Substitutions in a minibinder against ribosomal protein uS7

The target was the bacterial small ribosomal subunit protein uS7: MRGKRAPKRDILPDPKYQSILLAKFVNYLMDSGKKTIAQDIVYGALENAAKKKGMDEIKLFEKVIETVRPAVEVRSRRVGGANYQVPMPVMGPRGNALAFRWLIEAARGRKGSAMKERLAAEFLDILEGVGGAMKKKEDTHRMAESNKAFAHFARRA

The starting design was a 69-residue helical minibinder: DPDLARINNLANGVEHMKPGEEREFRNLLRKFFGALSREDAKEFREVARRIMIPALLRIVEDVLDEVLQ

The predicted pose of the binder on its target:
Amino acid sequence: MRGKRAPKRDILPDPKYQSILLAKFVNYLMDSGKKTIAQDIVYGALENAAKKKGMDEIKLFEKVIETVRPAVEVRSRRVGGANYQVPMPVMGPRGNALAFRWLIEAARGRKGSAMKERLAAEFLDILEGVGGAMKKKEDTHRMAESNKAFAHFARRA
Amino acid sequence: DPDLARINNLANGVEHMKPGEEREFRNLLRKFFGALSREDAKEFREVARRIMIPALLRIVEDVLDEVLQ
């Protein structure tokens, strides 16, 4: 079944902030369909971080996502039954998805506090140019550069 | 190039590399650097120092030390 489908419509904007981007982030954080719990975590984190920075909550969130999204990643490409690891530019919604995932993973890996406090701490670290999601972005970029270097010098041999 | 593909696959997993995989990676790197001129291997080292994460750089420099001696 490979007929063309109509383009997917975007989800409804988040009811508190009227942001589609935030609604998507809530969906990534959600466990087992428990949207209200995910919303409480996200809203608490944004309010906490925004108050500390003196910023608008949605502007803070947008800045965090833009800061974390990568420009490049390494992806497996299958050619003739062999897998090749290829650095590729990251485009459009994929960049947001990676940023969401890395932020959530980094927050979940923090210790000693409620999830909304851990997520707020991660947001604040990102704004300072540090944090677990930033480390993941930086490592991803360096790995792409490493793959390019091996390929470049292989051609000189 | 199957060796290059395997080098990149192993490098991408360097932070979770098993001892057998590390031995394989080091062998592949010896072959890779051994096929380069001495000048190119030295240039590779300088590039690696700028761009590689520490876990990868440690292995790469160990092998380059062997090859460039």
């Amino acid at each position: 079944m490979r007929g063309k489908r109509a383009p997917k419509r975007d989800i409804l904007p988040d009811p508190k902030y009227q942001s589609i981007l935030l609604a998507k982030f809530v969906n990534y954080l959600m466990d087992s369909g428990k949207k209200t719990i995910a919303q409480d975590i996200v809203y608490g984190a944004l309010e906490n971080a925004a108050k500390k920075k003196g910023m608008d909550e949605i502007k803070l969130f947008e800045k965090v996502i833009e800061t974390v999204r990568p420009a490049v990643e390494v992806r497996s490409r299958r050619v003739g039954g062999a897998n090749y690891q290829v650095p590729m530019p990251v485009m459009g919604p994929r960049g947001n998805a990676l940023a969401f995932r890395w932020l959530i993973e980094a927050a979940r890996g923090r210790k000693g506090s409620a999830m909304k406090e851990r997520l707020a701490a991660e947001f604040l670290d990102i704004l300072e140019g540090v944090g677990g999601a930033m480390k993941k972005k930086e490592d991803t970029h360096r790995m792409a550069e490493s793959n390019k270097a091996f390929a470049h010098f292989a051609r000189r041999a | 190039d199957p060796d290059l593909a395997r080098i990149n696959n192993l490098a991408n997993g360097v932070e979770h590399m098993k001892p057998g995989e590390e031995r394989e990676f080091r062998n592949l790197l010896r072959k890779f650097f051994g096929a380069l001129s001495r000048e190119d291997a030295k240039e590779f080292r300088e590039v690696a120092r700028r761009i590689m994460i520490p876990a990868l750089l440690r292995i790469v420099e160990d092998v380059l030390d062997e090859v460039l001696q």

The target site was mainly a helical stretch from Asp139 to Arg156, with aromatic Phe150 and Phe153 among its residues, plus nearby strands carrying Val74, Tyr84 and Gln85. Below, residues numbered 69 or lower are the binder's, and higher numbers are the target's. All structures and binding effects here were computed, and would need experiments to confirm them. Each candidate was built on the best design so far, called the reference, and compared with it.

When F44I was made in the starting design, predicted binding went down. Phe44, in the binder's third helix, had rested against both Phe150 and Phe153, whereas isoleucine reached only Phe153. Phe33 picked up a contact with Phe150, but Val47 lost Phe153. The shorter, branched side chain probably could not span the aromatic pair.

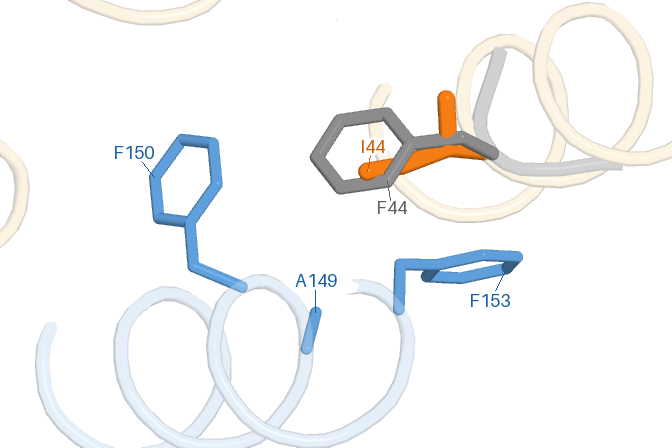
F44I beside target Ala149, Phe150 and Phe153, with the old side chain in gray, the new one in orange and target residues in blue. In every panel, a dashed line is a polar contact in that particular model; some don't hold up in repeat predictions, and the text doesn't count them.

The next substitution was I51P, and the computed outcome was a decline. Proline still touched Glu145, as this third-helix isoleucine had, but nearby Ile53 lost Asp139 and Met143. Proline restricts the backbone and may have displaced the loop that follows.

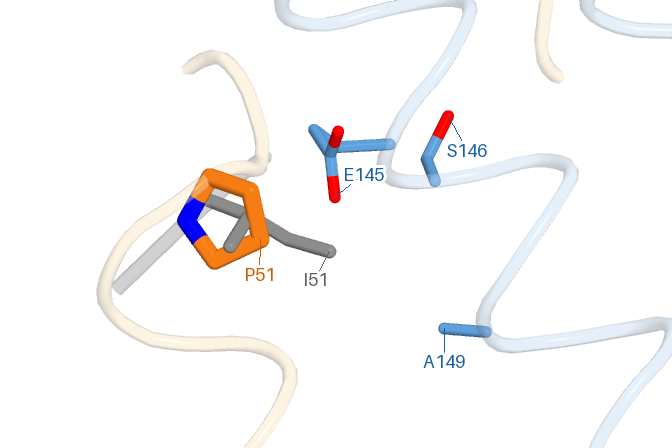
I51P with target Glu145, Ser146 and Ala149.

With L29I and L36K in place, the binder was predicted to bind far more loosely. Leu29 in the second helix had contacted Phe150, and Leu36 in the following loop had covered Phe153 and Ala157. The variant could not be placed reliably on the target, so its contacts offered no explanation. A charge on that nonpolar patch is a plausible problem, but either substitution could have been responsible.

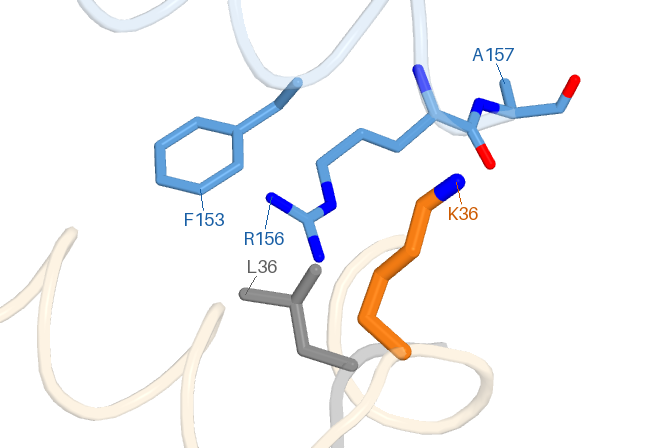
L36K with target Phe153, Arg156 and Ala157.

When E15K and F44Y were made together, modelled binding fell sharply. Loop residue Glu15 had sat near the similarly charged Asp139, and lysine turned that into a salt bridge. Tyr44 kept both phenylalanine contacts, while Asp40 lost its contact with Phe153. Burying the tyrosine hydroxyl may have been costly, though the pair could not be separated.

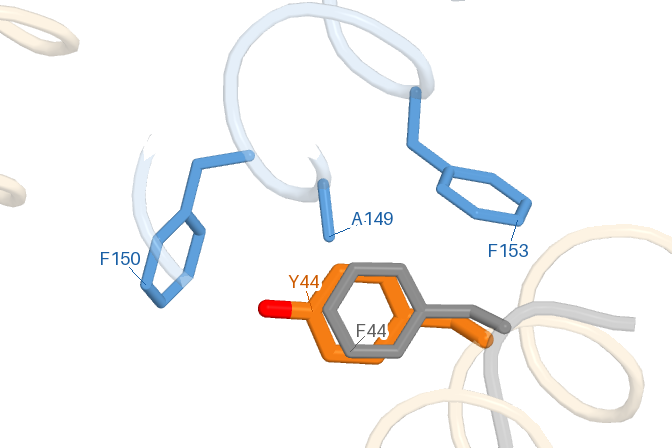
F44Y with target Ala149, Phe150 and Phe153.

Another candidate carried N8L, and the predicted result was an improvement. Asn8, in the first helix, had hydrogen-bonded to Asn147. Leucine gave up that bond but lay against both Asn147 and Phe150. Asn12 also lost its bond to Asn147, while Asp1 gained a backbone hydrogen bond with Tyr84. A longer stretch of hydrocarbon, which also favors a helix more than asparagine does, seemed to suit this spot. This became the reference.

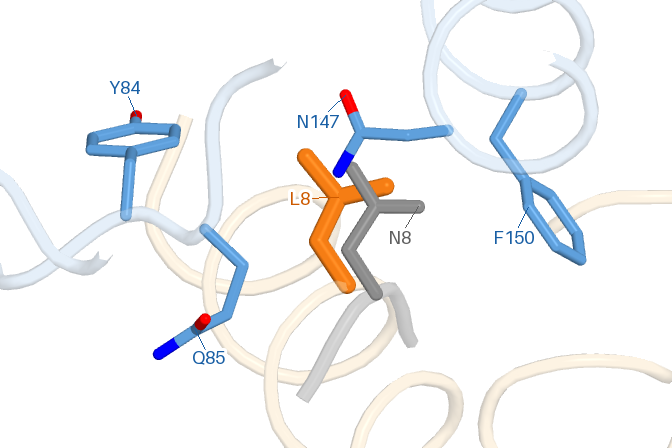
N8L with target Tyr84, Gln85, Asn147 and Phe150.

Once L29F and L36M were introduced, the binder was expected to hold the target more loosely. Phe29 still met Phe150, while Met36 kept Phe153 but lost Ala157. Ala11, Phe25 and Phe33 came into contact with Phe150, but Leu4 lost it and Phe32 lost both phenylalanines. The pair appeared to rearrange the hydrophobic face into a poorer fit.

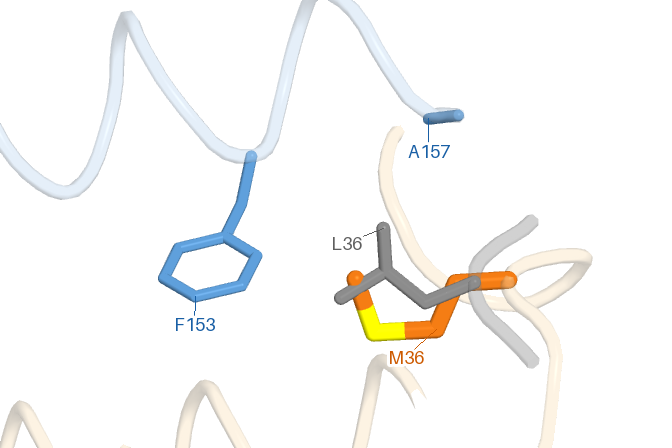
L36M with target Phe153 and Ala157.

When F44M was made, predicted binding stayed about level. Methionine touched Ala149, Phe150 and Phe153, just as Phe44 did in the reference. New backbone hydrogen bonds from Ile51 and Met52 to Arg142 brought no clear benefit. Taken with the isoleucine result, this suggested that position 44 needed nonpolar reach more than a ring. Phe44 was retained.

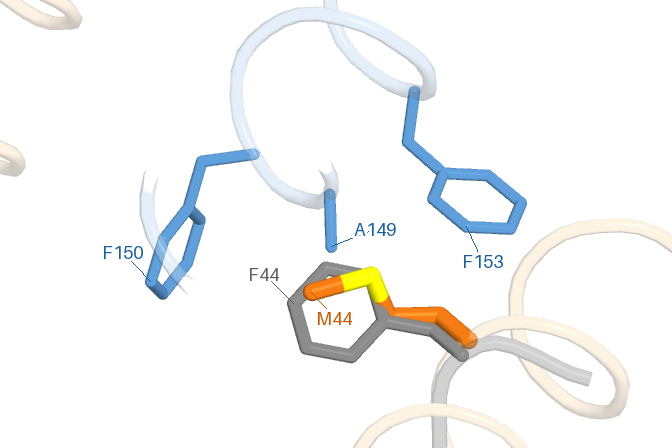
F44M with target Ala149, Phe150 and Phe153.

The substitution L29M produced essentially no change in computed binding. Methionine took over leucine's contact with Phe150, and the rest of the interface held. A flexible hydrophobic residue of similar size apparently did the same job, and the reference kept Leu29.

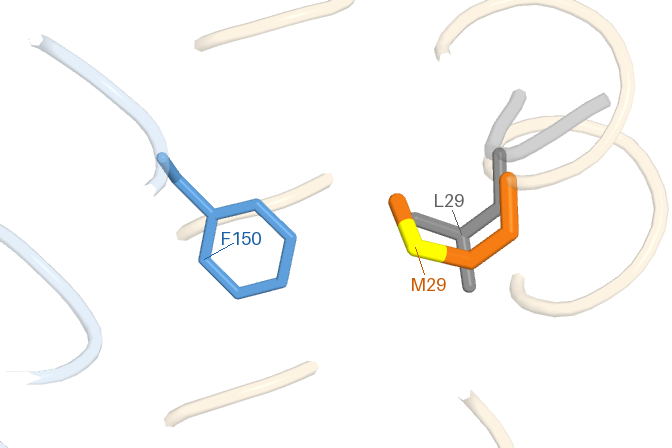
L29M with target Phe150.

With I51K, the binder was predicted to bind more weakly. Lysine preserved the contact with Glu145 and added a salt bridge to it, so the contacts alone did not explain the loss. Exposed ion pairs often yield little because both charges are already well solvated by water.

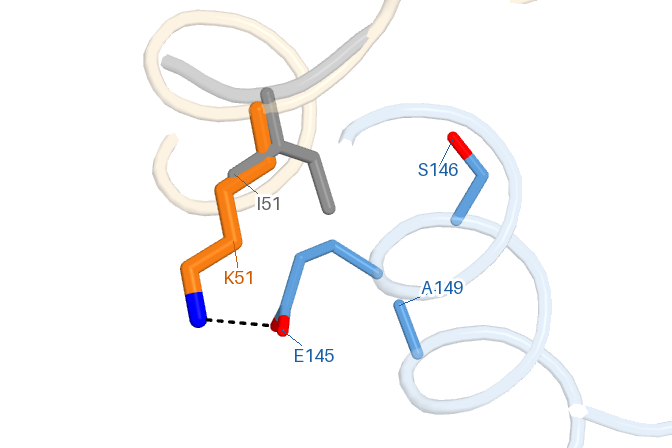
I51K with target Glu145, Ser146 and Ala149.

When D1G and N12Q were made together, predicted binding went up. Gly1 kept the backbone hydrogen bond to Tyr84 at the binder's N-terminus. In the first helix, Asn12 had only grazed Val74, Gln85 and Met143, whereas the longer glutamine settled against Val74 and Gln85. Ile51 also gained a backbone hydrogen bond to Arg142. Better reach toward the strands is a reasonable explanation, but neither substitution was tested alone. Both went into the new reference.

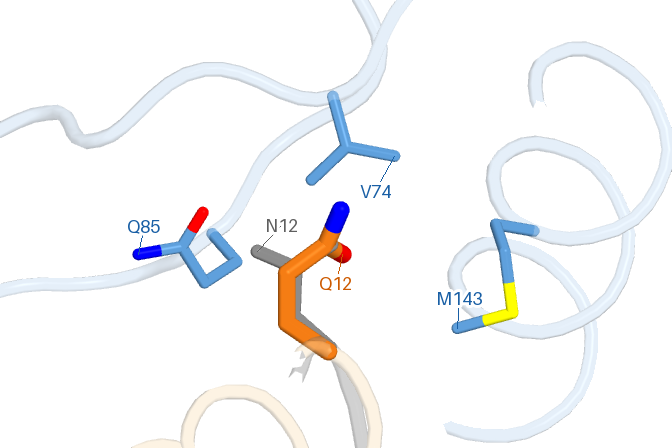
N12Q with target Val74, Gln85 and Met143.

The next candidate combined G1Y and Q12I, and the modelled outcome was a steep decline. Tyr1 lay against Ala154 and Ala157, abandoning the backbone bond to Tyr84. Ile12 kept Val74 and Gln85 and added Met143, and other contacts appeared elsewhere. The relocated N-terminus or a branched nonpolar residue beside Gln85 may have outweighed the extra packing.

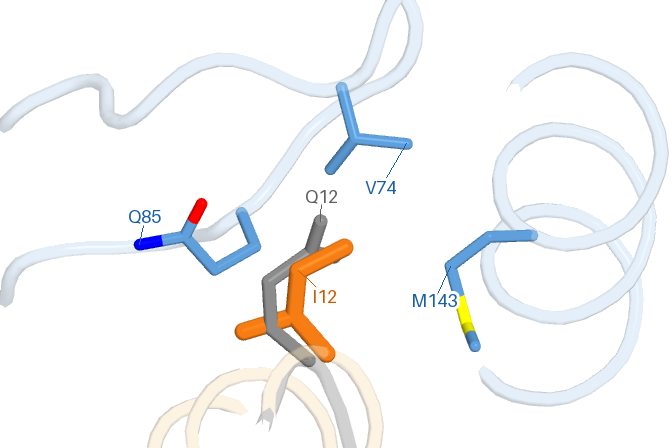
Q12I with target Val74, Gln85 and Met143.

Once I51W was in place, the binder was expected to bind less tightly. Tryptophan still touched Glu145, but the backbone hydrogen bond to Arg142 disappeared, and the large ring found no new partner. Since proline and lysine had also fared worse, isoleucine's shape probably suited the end of this helix.

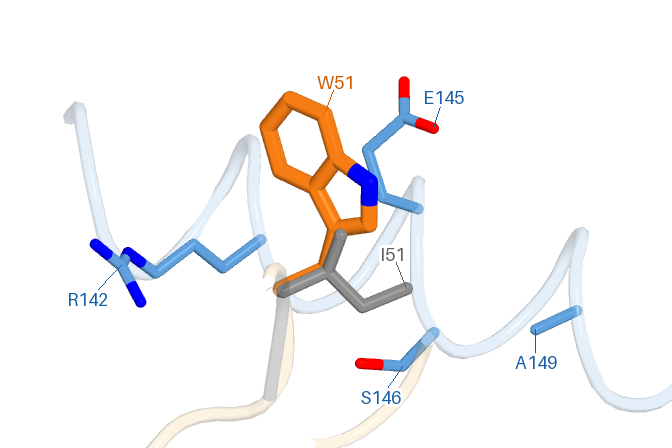
I51W with target Arg142, Glu145, Ser146 and Ala149.

When L8K was made, computed binding stayed roughly where it was. Lysine kept Asn147 and exchanged Phe150 for Ala151, while Asn9 lost its hydrogen bond to Gln85. Lysine's hydrocarbon stem may have stood in for leucine, which would mean that the Phe150 contact was not essential at this position. Leu8 stayed in the reference.

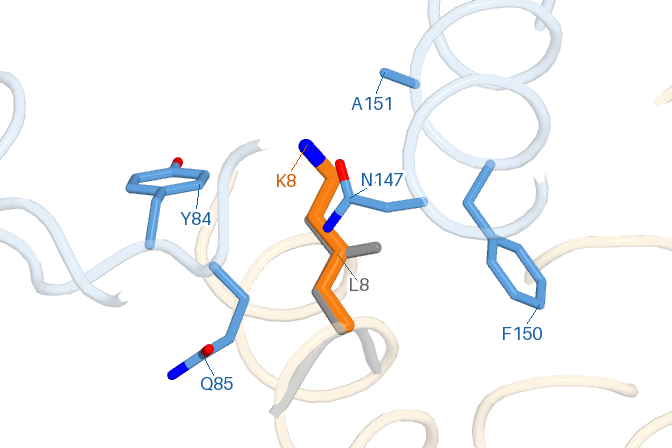
L8K with target Tyr84, Gln85, Asn147, Phe150 and Ala151.

A further substitution was L56D, and the predicted outcome was a large decline. Leu56, in the fourth helix, had only brushed Ser146 and Phe150, and aspartate made no consistent contact. The binder shifted on the target, with Leu4 and Ile7 losing Phe150 and Leu8 losing Asn147. The leucine probably supported the hydrophobic core behind the interface, where a charge would be disruptive.

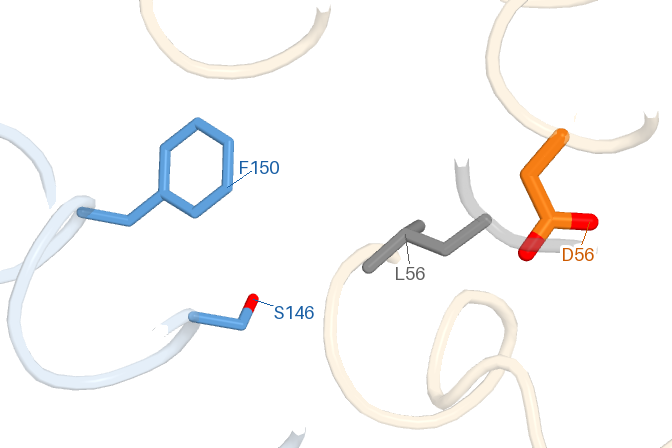
L56D with target Ser146 and Phe150.

With L4F and L8N together, the binder was modelled as binding more loosely. Leu4, in the first helix, had bridged Tyr84, Phe150 and Ala154, whereas phenylalanine touched only Ala151 and Ala154. Asn8 kept leucine's partners, but Gly1 lost its bond to Tyr84. Asparagine had already been the poorer choice at position 8, so the decline could not be pinned on Phe4.

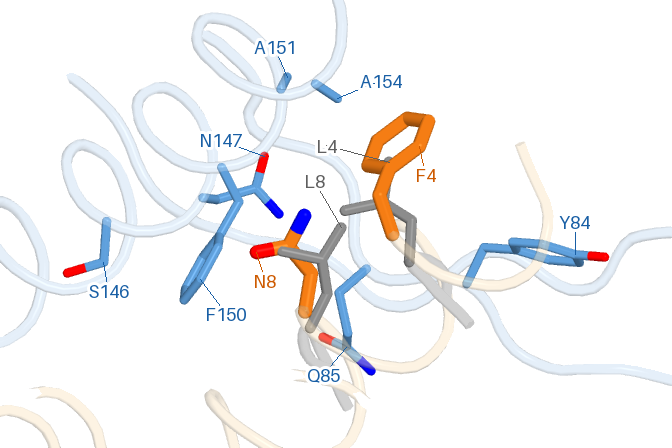
L4F and L8N with target Tyr84, Asn147, Phe150, Ala151 and Ala154.

When F32M and I53E were made, predicted binding dropped a long way. In the second helix, Met32 preserved phenylalanine's contacts with Phe150, Phe153 and Ala154. Loop residue Ile53 had nestled against Asp139, Arg142 and Met143, but glutamate scarcely reached Arg142. That pointed toward position 53, where a negative charge near Asp139 would be unwelcome, without clearing F32M.

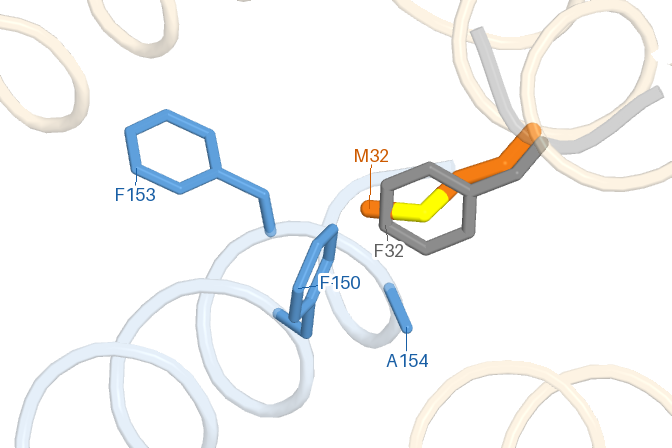
F32M with target Phe150, Phe153 and Ala154.

The substitution I53Y was made on its own, and the computed result was a severe decline. Tyrosine kept Arg142 and Met143 but lost Asp139. Ile51 also lost its backbone bond to Arg142, and Gln12 came away from Val74. Together with the glutamate result, this suggested that the spot suited a compact nonpolar side chain.

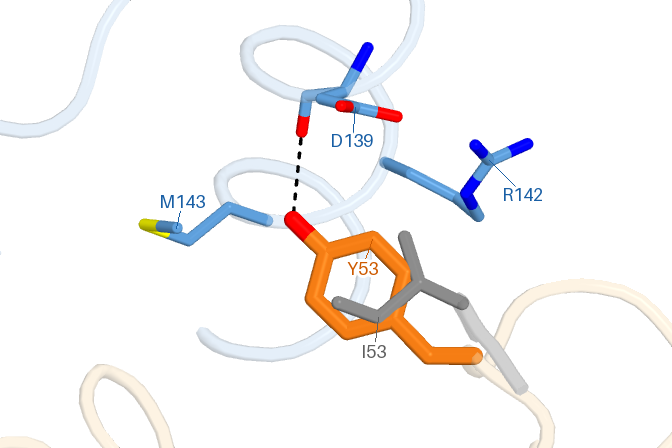
I53Y with target Asp139, Arg142 and Met143.

Once A5Y and E43V were introduced, the binder was predicted to bind much more weakly. Tyr5 touched Tyr84, as this first-helix alanine had, but Gly1 and Leu4 both lost their contacts with it, perhaps through crowding. In the third helix, Val43 kept Phe153 but could not replace glutamate's salt bridge to Arg156. Either loss could have mattered.

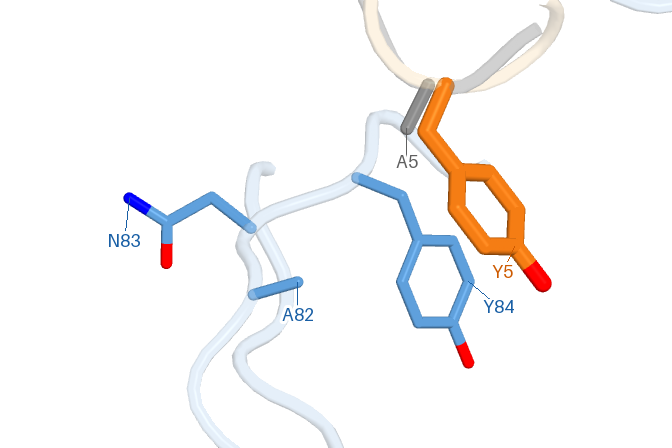
A5Y with target Ala82, Asn83 and Tyr84.

The best design overall carried D1G, N8L and N12Q. Its predicted binding was far better than the starting design's, and its interface was modelled with confidence: GPDLARILNLAQGVEHMKPGEEREFRNLLRKFFGALSREDAKEFREVARRIMIPALLRIVEDVLDEVLQ

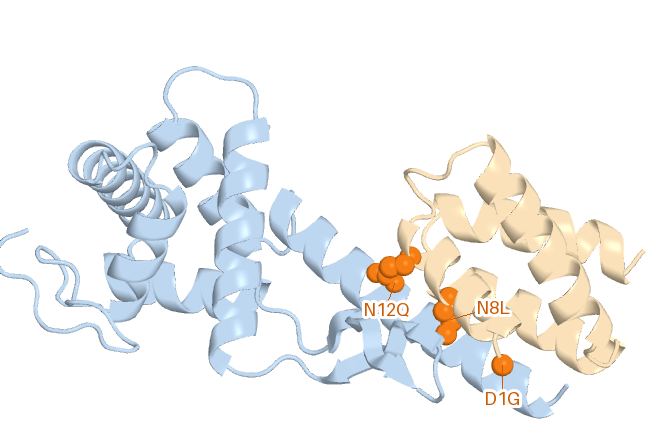
The whole final complex, with the target in pale blue, the binder in pale orange and side chains that differ from the start as orange spheres.

For this target, the predictions favored a hydrophobic face around Phe150 and Phe153, supplied by binder Leu4, Ile7, Leu8, Leu29, Phe32, Leu36, Phe44 and Met52. Methionine was an acceptable alternative at 29 or 44, and lysine at 8, where both it and leucine appeared preferable to asparagine. They also favored isoleucine at 51 against Glu145, isoleucine at 53 against Asp139, Arg142 and Met143, and a supporting leucine at 56.

At the edges, the favored design had small residues at 1 and 5 beside Tyr84, Asn9 hydrogen-bonding to Asn83 and Gln85, and Gln12 reaching Val74 and Gln85. Asp40 and Glu43 paired with Arg156. Much of the evidence for these edge positions came from paired substitutions and was less certain.

The predictions argued against a short branched residue at 44, against proline, lysine or tryptophan at 51, against tyrosine at 53 and against aspartate at 56. More tentatively, they disfavored bulky rings near the N-terminus and charges at 36 or 53. New salt bridges and extra contacts were not enough by themselves to improve predicted binding.